# Side-chain edits to a minibinder against a DUF4873 domain-containing protein

The target was a DUF4873 domain-containing protein from Micromonosporaceae, or possibly one domain of it. Its binding site combined aromatic residues on strands, glutamates on a helix, and loops offering both nonpolar side chains and exposed backbone.

Target sequence: MASLDEEYNGPEEEYRGPATLHDGEADHPVEIRLSARFEPVEGRFRWAGRTAPDETLRERVAGGLRQASLALPGSTAVDVRLSEPDPWGGIRLSGTGTPPWFRGFSV

Starting binder sequence: SSPGERSLEFWLQRMINSAMRLLRRKGSRESADRLLRNFERAGQQLAQFIVDNGLLSRREAQRIFRRFDRKFRREVREYLASQ

Predicted complex (target, then binder):
Amino acid sequence: MASLDEEYNGPEEEYRGPATLHDGEADHPVEIRLSARFEPVEGRFRWAGRTAPDETLRERVAGGLRQASLALPGSTAVDVRLSEPDPWGGIRLSGTGTPPWFRGFSV
Amino acid sequence: SSPGERSLEFWLQRMINSAMRLLRRKGSRESADRLLRNFERAGQQLAQFIVDNGLLSRREAQRIFRRFDRKFRREVREYLASQ
């Protein structure tokens, strides 16, 4: 088994930063935190996390919004599922497939 | 190497490690075939993501993916032969 170069810093398994959710009608700039894992038996990545509190987004989710497009800076948009807000108004996000932050980052 | 190359290589290796952990714990020839097929599918999806984001050409991404696919197949073959 080949090992990684000890000085190589790989992509983060977590993303913390800005994103845009497009709900079919409007864009919602949000701050998000996501994490990912690979499922070898299912043959896919899963990723999930939450937005910071956002009253407009919470109202849309309360009104039935469950799916959106998620775009991170510099990355193509991906499908995301939305679910019930936490007590502080953050919205749970989840998806499958290649996590959108796996494109690599440079400072 | 470029950030796209490092990202693709990093995650392909992490996928291999995860699959080999599972194979060593619960492996059979049938389950190994499933892990190999799933790696190919998921690895191609990851490679395409890197290409779609402009970080590598399709040719570069495929070269890296095929190198890791051969590596994974070798590791599986060697493990099964040692059983």

The 83-residue minibinder met this site mainly through two helices. Helix 1 lay against target residues including E13, F38 and F45, while helix 2 reached from the target's P40 to G43 loop across to its T98 and F102. All structures were generated by computation, and all effects on binding were predicted from them rather than measured.

## Trial 1: R to Y at position 41

On a first computed look, R to Y at position 41 seemed neutral for binding. The arginine, on helix 2, had hydrogen-bonded to the backbone of target E42 and G43, whereas tyrosine only grazed G43. Binder A19 gained contact with target P40, and binder L22 lost target V41. The arginine's hydrogen bonds appeared dispensable or offset, and the starting design was kept.

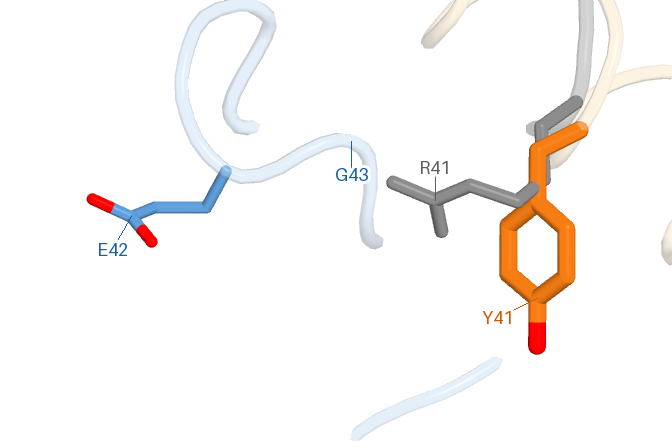
R to Y at position 41, with the old side chain in gray, the new one in orange, and target E42 and G43 in blue. The close-ups each come from a single predicted structure, whose polar contacts are dashed; a bond that most other predictions lack is treated as absent in the text.

## Trial 2: F to Y at position 10

Once F to Y at position 10 was introduced, predicted binding was about as tight as before. On helix 1, phenylalanine had rested against target L4 and Y8; the more polar tyrosine only brushed target Y8 and E13. Binder A19 picked up target P40. The edit was not retained.

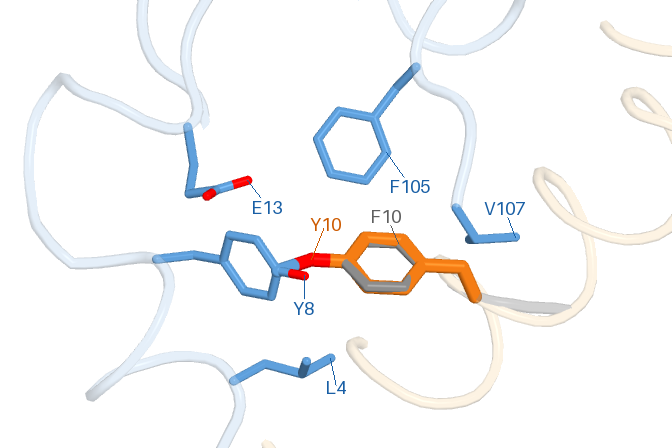
F to Y at position 10 near target L4, Y8 and E13, with the old binder overlaid on the new pose.

## Trial 3: M to F at position 15

M to F at position 15 made predicted binding much weaker. The helix 1 methionine had nestled against target F38 and F45, and the variant could not be placed reliably. A rigid ring may not have fitted where a slender, flexible chain did. Methionine stayed.

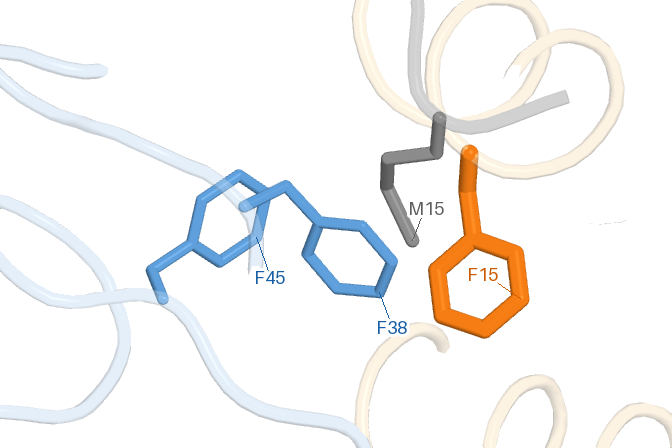
M to F at position 15, beside target F38 and F45.

## Trial 4: S to L at position 18

With S to L at position 18, the complex was expected to form less readily. Serine, on helix 1, had sat at the edge of contact with target F38 and P40. The variant's placement was uncertain, but leucine may have been too large for the gap despite these nonpolar neighbors. The edit was dropped.

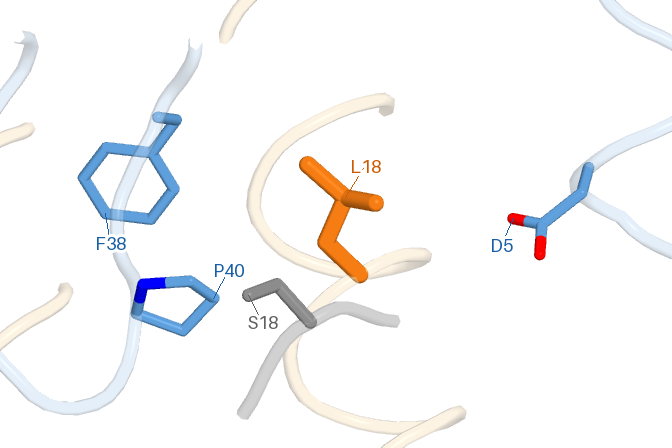
S to L at position 18, with target D5, F38 and P40.

## Trial 5: L to A at position 35

In the prediction, L to A at position 35 seemed to hurt binding. The helix 2 leucine had covered target P40, and no dependable arrangement emerged with alanine. A methyl group was probably too short to reach the proline ring. Leucine was kept.

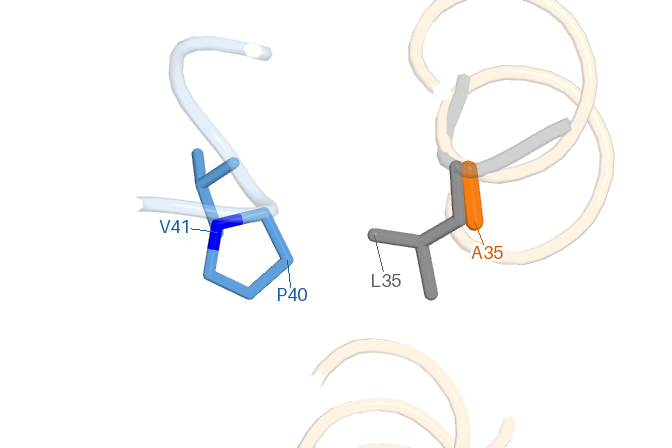
L to A at position 35 near target P40 and V41, with the variant overlaid on the earlier design's pose.

## Trial 6: F to I at position 10

After F to I at position 10, the modelled binder was neither appreciably tighter nor weaker. Isoleucine gave up target L4 and Y8 and found no lasting partner. Elsewhere, binder W11, L46 and I50 gained target P99, T98 and F102, respectively, which may have compensated. The best design so far was unchanged.

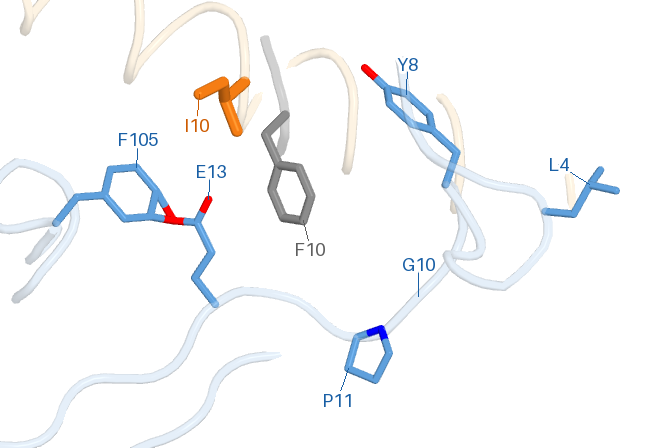
F to I at position 10, with target L4, Y8, E13 and F105.

## Trial 7: N to E at position 38

N to E at position 38 made computed binding far weaker. The helix 2 asparagine had hydrogen-bonded to the backbone of target P40 and V41 and lain against G43. The variant yielded no trustworthy complex. An amide can donate hydrogen bonds to backbone carbonyls and a charged carboxylate cannot, which plausibly explained the loss. Asparagine remained.

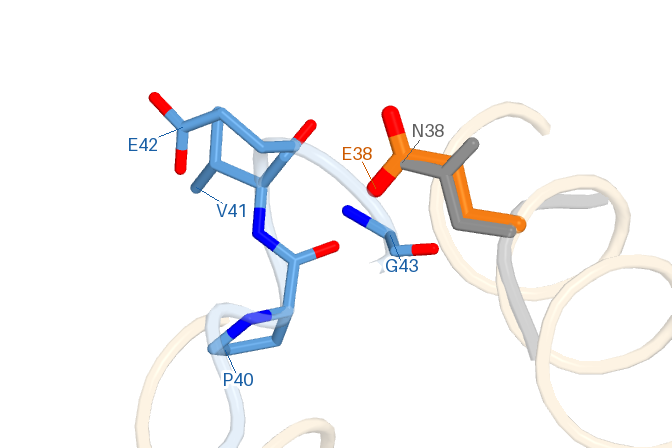
N to E at position 38 beside target P40 to G43, with the variant superimposed on the earlier design's pose.

## Trial 8: F to Y at position 49

When the binder underwent F to Y at position 49, its complex was predicted to form about as readily. On helix 2, phenylalanine had contacted target T98, P100, F102 and R103; tyrosine kept only T98 and F102. The ring's wider contacts therefore seemed to contribute little. The edit was not carried forward.

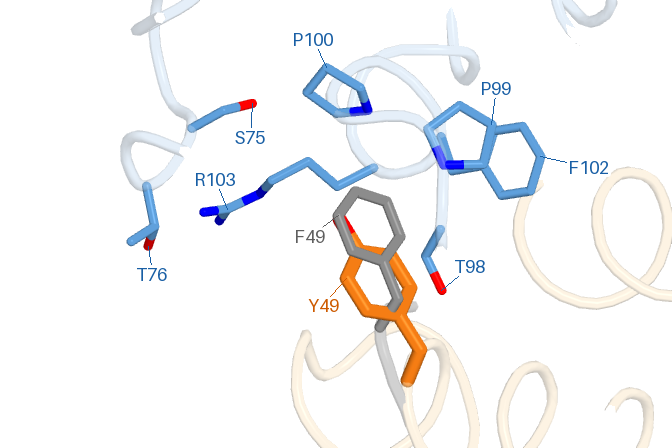
F to Y at position 49, with target T98, P100, F102 and R103.

## Trial 9: F to V at position 10

As modelled, F to V at position 10 seemed neutral for binding and was not kept. The binder shifted, and valine met target V107 in place of L4 and Y8. Binder W11 gained target P99 and binder I50 gained target F102, while binder N53 lost target R103. Together with tyrosine and isoleucine, this suggested that position 10 was permissive.

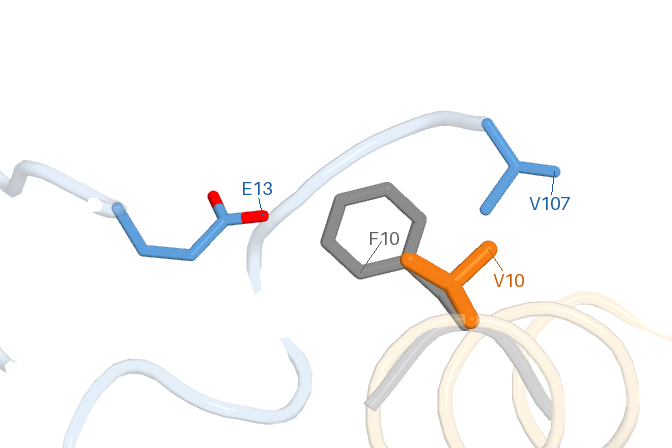
F to V at position 10 near target E13 and V107, with the old binder overlaid on the new pose.

## Trial 10: F to D at position 49

Once F to D at position 49 was introduced, the design became a tighter predicted binder. Aspartate let go of target P100 and R103, stayed against T98 and F102, and added a hydrogen bond to T98. A short polar acceptor apparently suited this threonine better than either aromatic ring had. This variant became the best design so far.

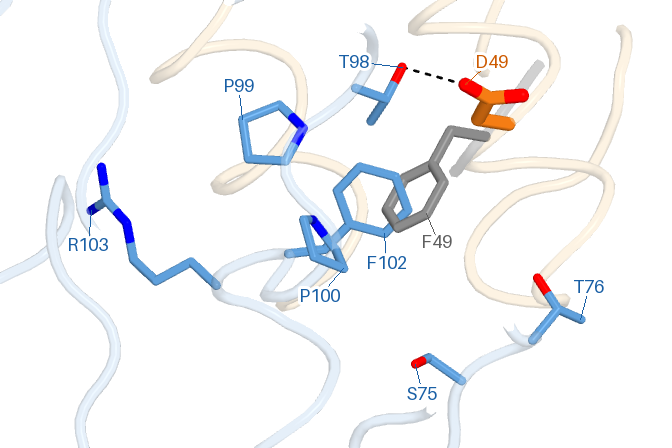
F to D at position 49, with target T98, P100, F102 and R103.

## Trial 11: L to I at position 22

L to I at position 22 made little difference to predicted binding. This helix 1 residue kept target P40 but lost V41, while binder A19 gained contact with target P40. Either isomer seemed able to give the proline nonpolar cover. Leucine was retained.

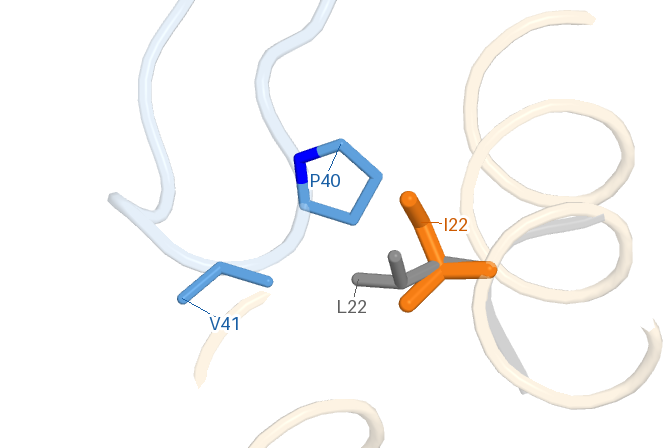
L to I at position 22 near target P40 and V41, with the old binder superimposed on the new pose.

## Trial 12: L to K at position 35

With L to K at position 35, the complex was predicted to form far less readily, and the edit was discarded. Leucine had pressed against target P40, whereas the lysine variant had no reliable placement. Burying a charge against proline would probably be costly. Taken with the alanine result, this suggested a need for both bulk and nonpolar character.

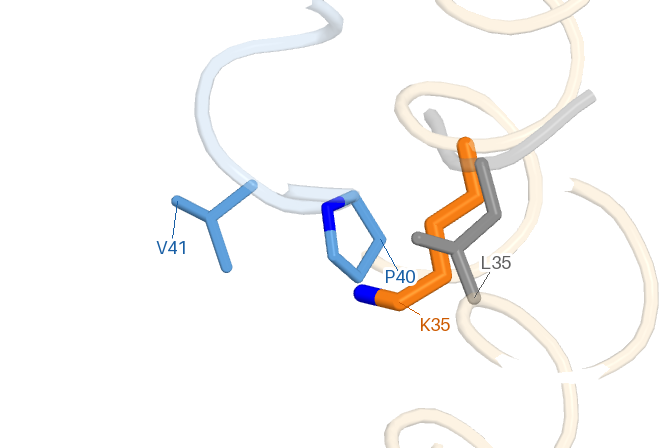
L to K at position 35, beside target P40 and V41.

## Trial 13: N to A at position 53

By computation, N to A at position 53 seemed to help binding greatly. In the best design so far, this helix 2 asparagine had only skimmed target S75, T76 and F102; alanine settled against F102. Replacing a poorly paired amide with a small, helix-favoring residue likely let the target's ring sit more snugly. The edit was carried forward with binder D49.

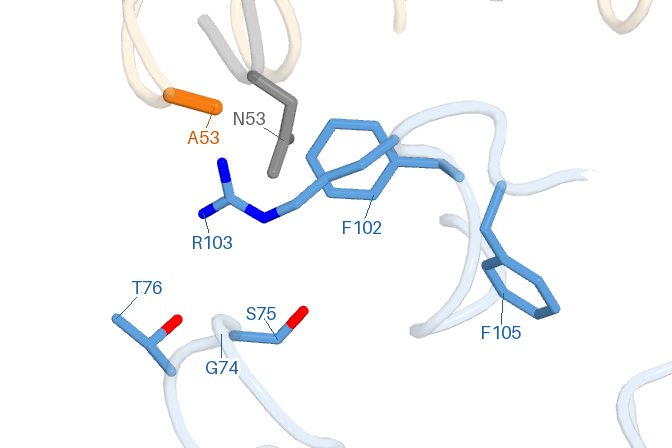
N to A at position 53, with target S75, T76, F102 and R103.

## Trial 14: M to L at position 15

After M to L at position 15, the design became a much weaker predicted binder. Leucine touched target F38 and F45 just as methionine had, so the contacts did not explain the drop. Since phenylalanine had also fared badly, methionine's unbranched shape may have mattered. It stayed in place.

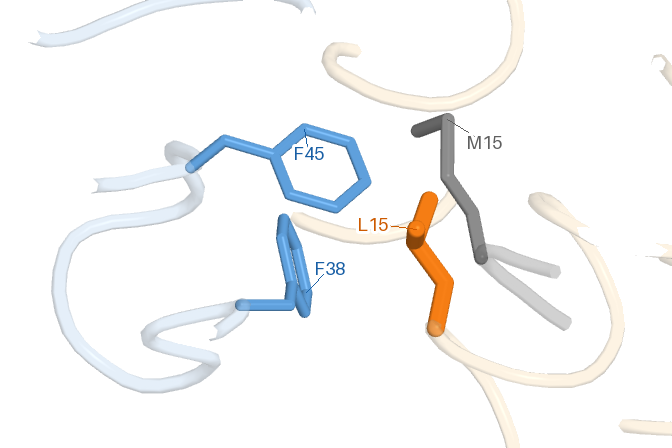
M to L at position 15, beside target F38 and F45.

## Trial 15: R to T at position 34

R to T at position 34 left computed binding about the same. The helix 2 arginine had leaned on target V41 and hydrogen-bonded to its backbone, while the shorter threonine made no consistent target contact. The cost of ordering a long, flexible side chain may have cancelled the value of those interactions. The edit was not adopted.

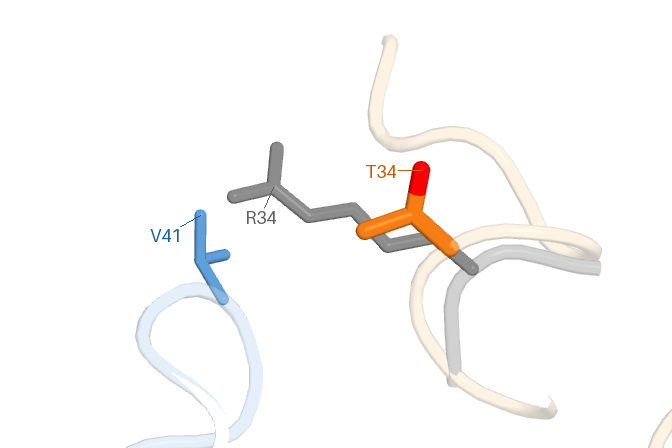
R to T at position 34, beside target V41.

## Trial 16: R to F at position 14

When the binder underwent R to F at position 14, its complex was expected to form more readily. The helix 1 arginine had formed a salt bridge with target E13 and a hydrogen bond to the backbone of target A36. Phenylalanine instead lay against target E13, A36, R37, F38 and F45. Binder W11 exchanged target F102 for E13, binder L55 gained target F102, and binder S18 lost target P40. Broad packing over the strands apparently outweighed the lost polar bonds, and the edit joined the best design so far.

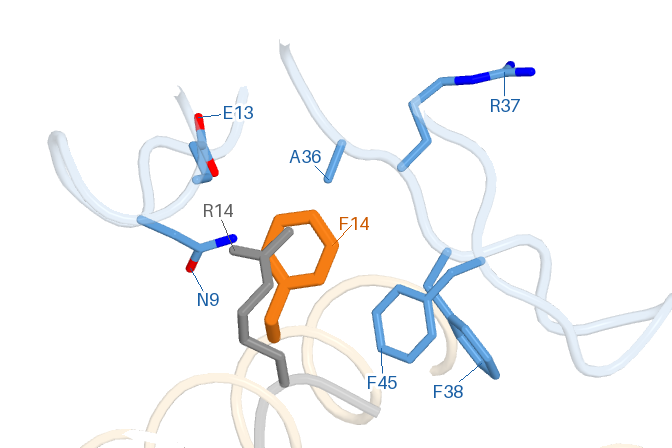
R to F at position 14, with target E13, A36, R37, F38 and F45.

## Trial 17: D to Y at position 49

In the model, D to Y at position 49 seemed to hurt binding. Tyrosine still touched target T98 but lacked aspartate's hydrogen bond to it. Binder A53 and L55 also lost target F102, although binder W11 regained it. Both the missing bond and the disturbed packing may have contributed. Aspartate was kept.

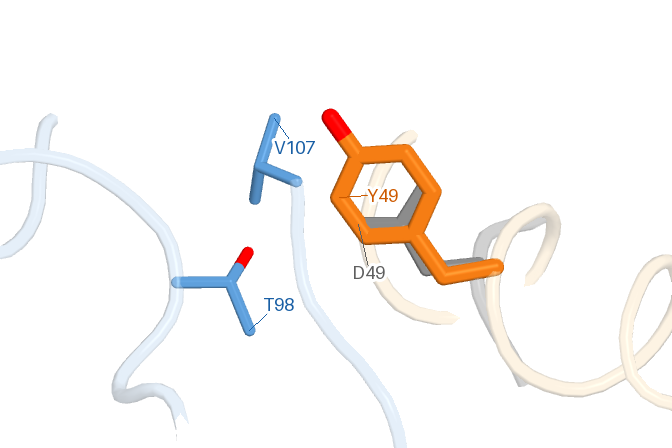
D to Y at position 49 near target T98 and V107, with the old binder overlaid on the new pose.

## Trial 18: R to Q at position 6

Once R to Q at position 6 was introduced, predicted binding was essentially unchanged. Both side chains reached from helix 1 to target F105, suggesting that this contact did not need a positive charge. Arginine was retained.

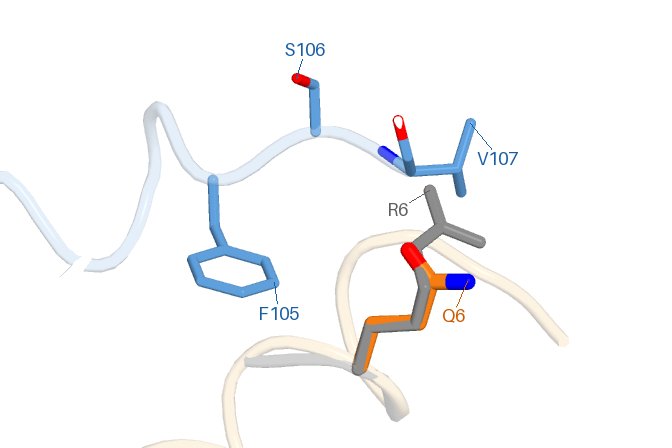
R to Q at position 6, with target F105, S106 and V107.

## The best design overall

Final binder sequence: SSPGERSLEFWLQFMINSAMRLLRRKGSRESADRLLRNFERAGQQLAQDIVDAGLLSRREAQRIFRRFDRKFRREVREYLASQ

The best design carried R to F at position 14, F to D at position 49 and N to A at position 53. It was predicted to bind far better than the starting design, and its interface was modelled with confidence.

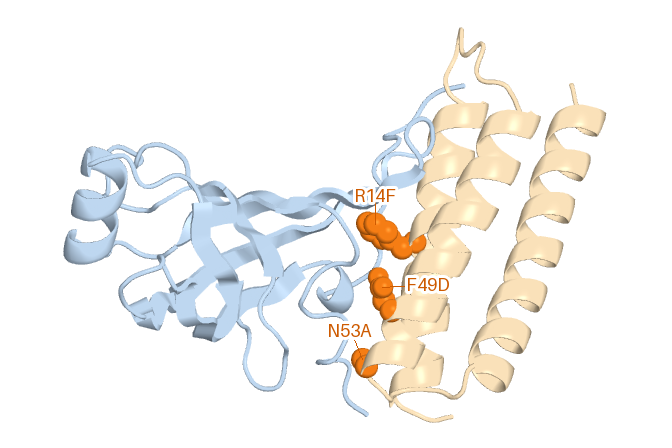
The whole final complex, with the target in pale blue, the binder in pale orange, and side chains that differ from the start as orange spheres.

## What the target wanted from a binder

Over target F38 and F45, the predictions favored nonpolar side chains of particular shapes: phenylalanine at binder position 14 and methionine at 15. Binder W11 packed broadly beside them but was never varied. At the target's P40 to G43 loop, the preference was for leucine at binder position 35 to cover the proline and asparagine at 38 to hydrogen-bond to the backbone. Near target T98 and F102, short side chains were favored, with a hydrogen-bonding aspartate at binder position 49 and alanine at 53.

Binder positions 6, 10, 22, 34 and 41 tolerated the replacements tried, even where modelled contacts disappeared. The predictions argued against phenylalanine or leucine at 15, leucine's bulk at 18, alanine or lysine at 35, and glutamate at 38. They also disfavored an aromatic ring at 49, although phenylalanine there had touched more of the target than aspartate did.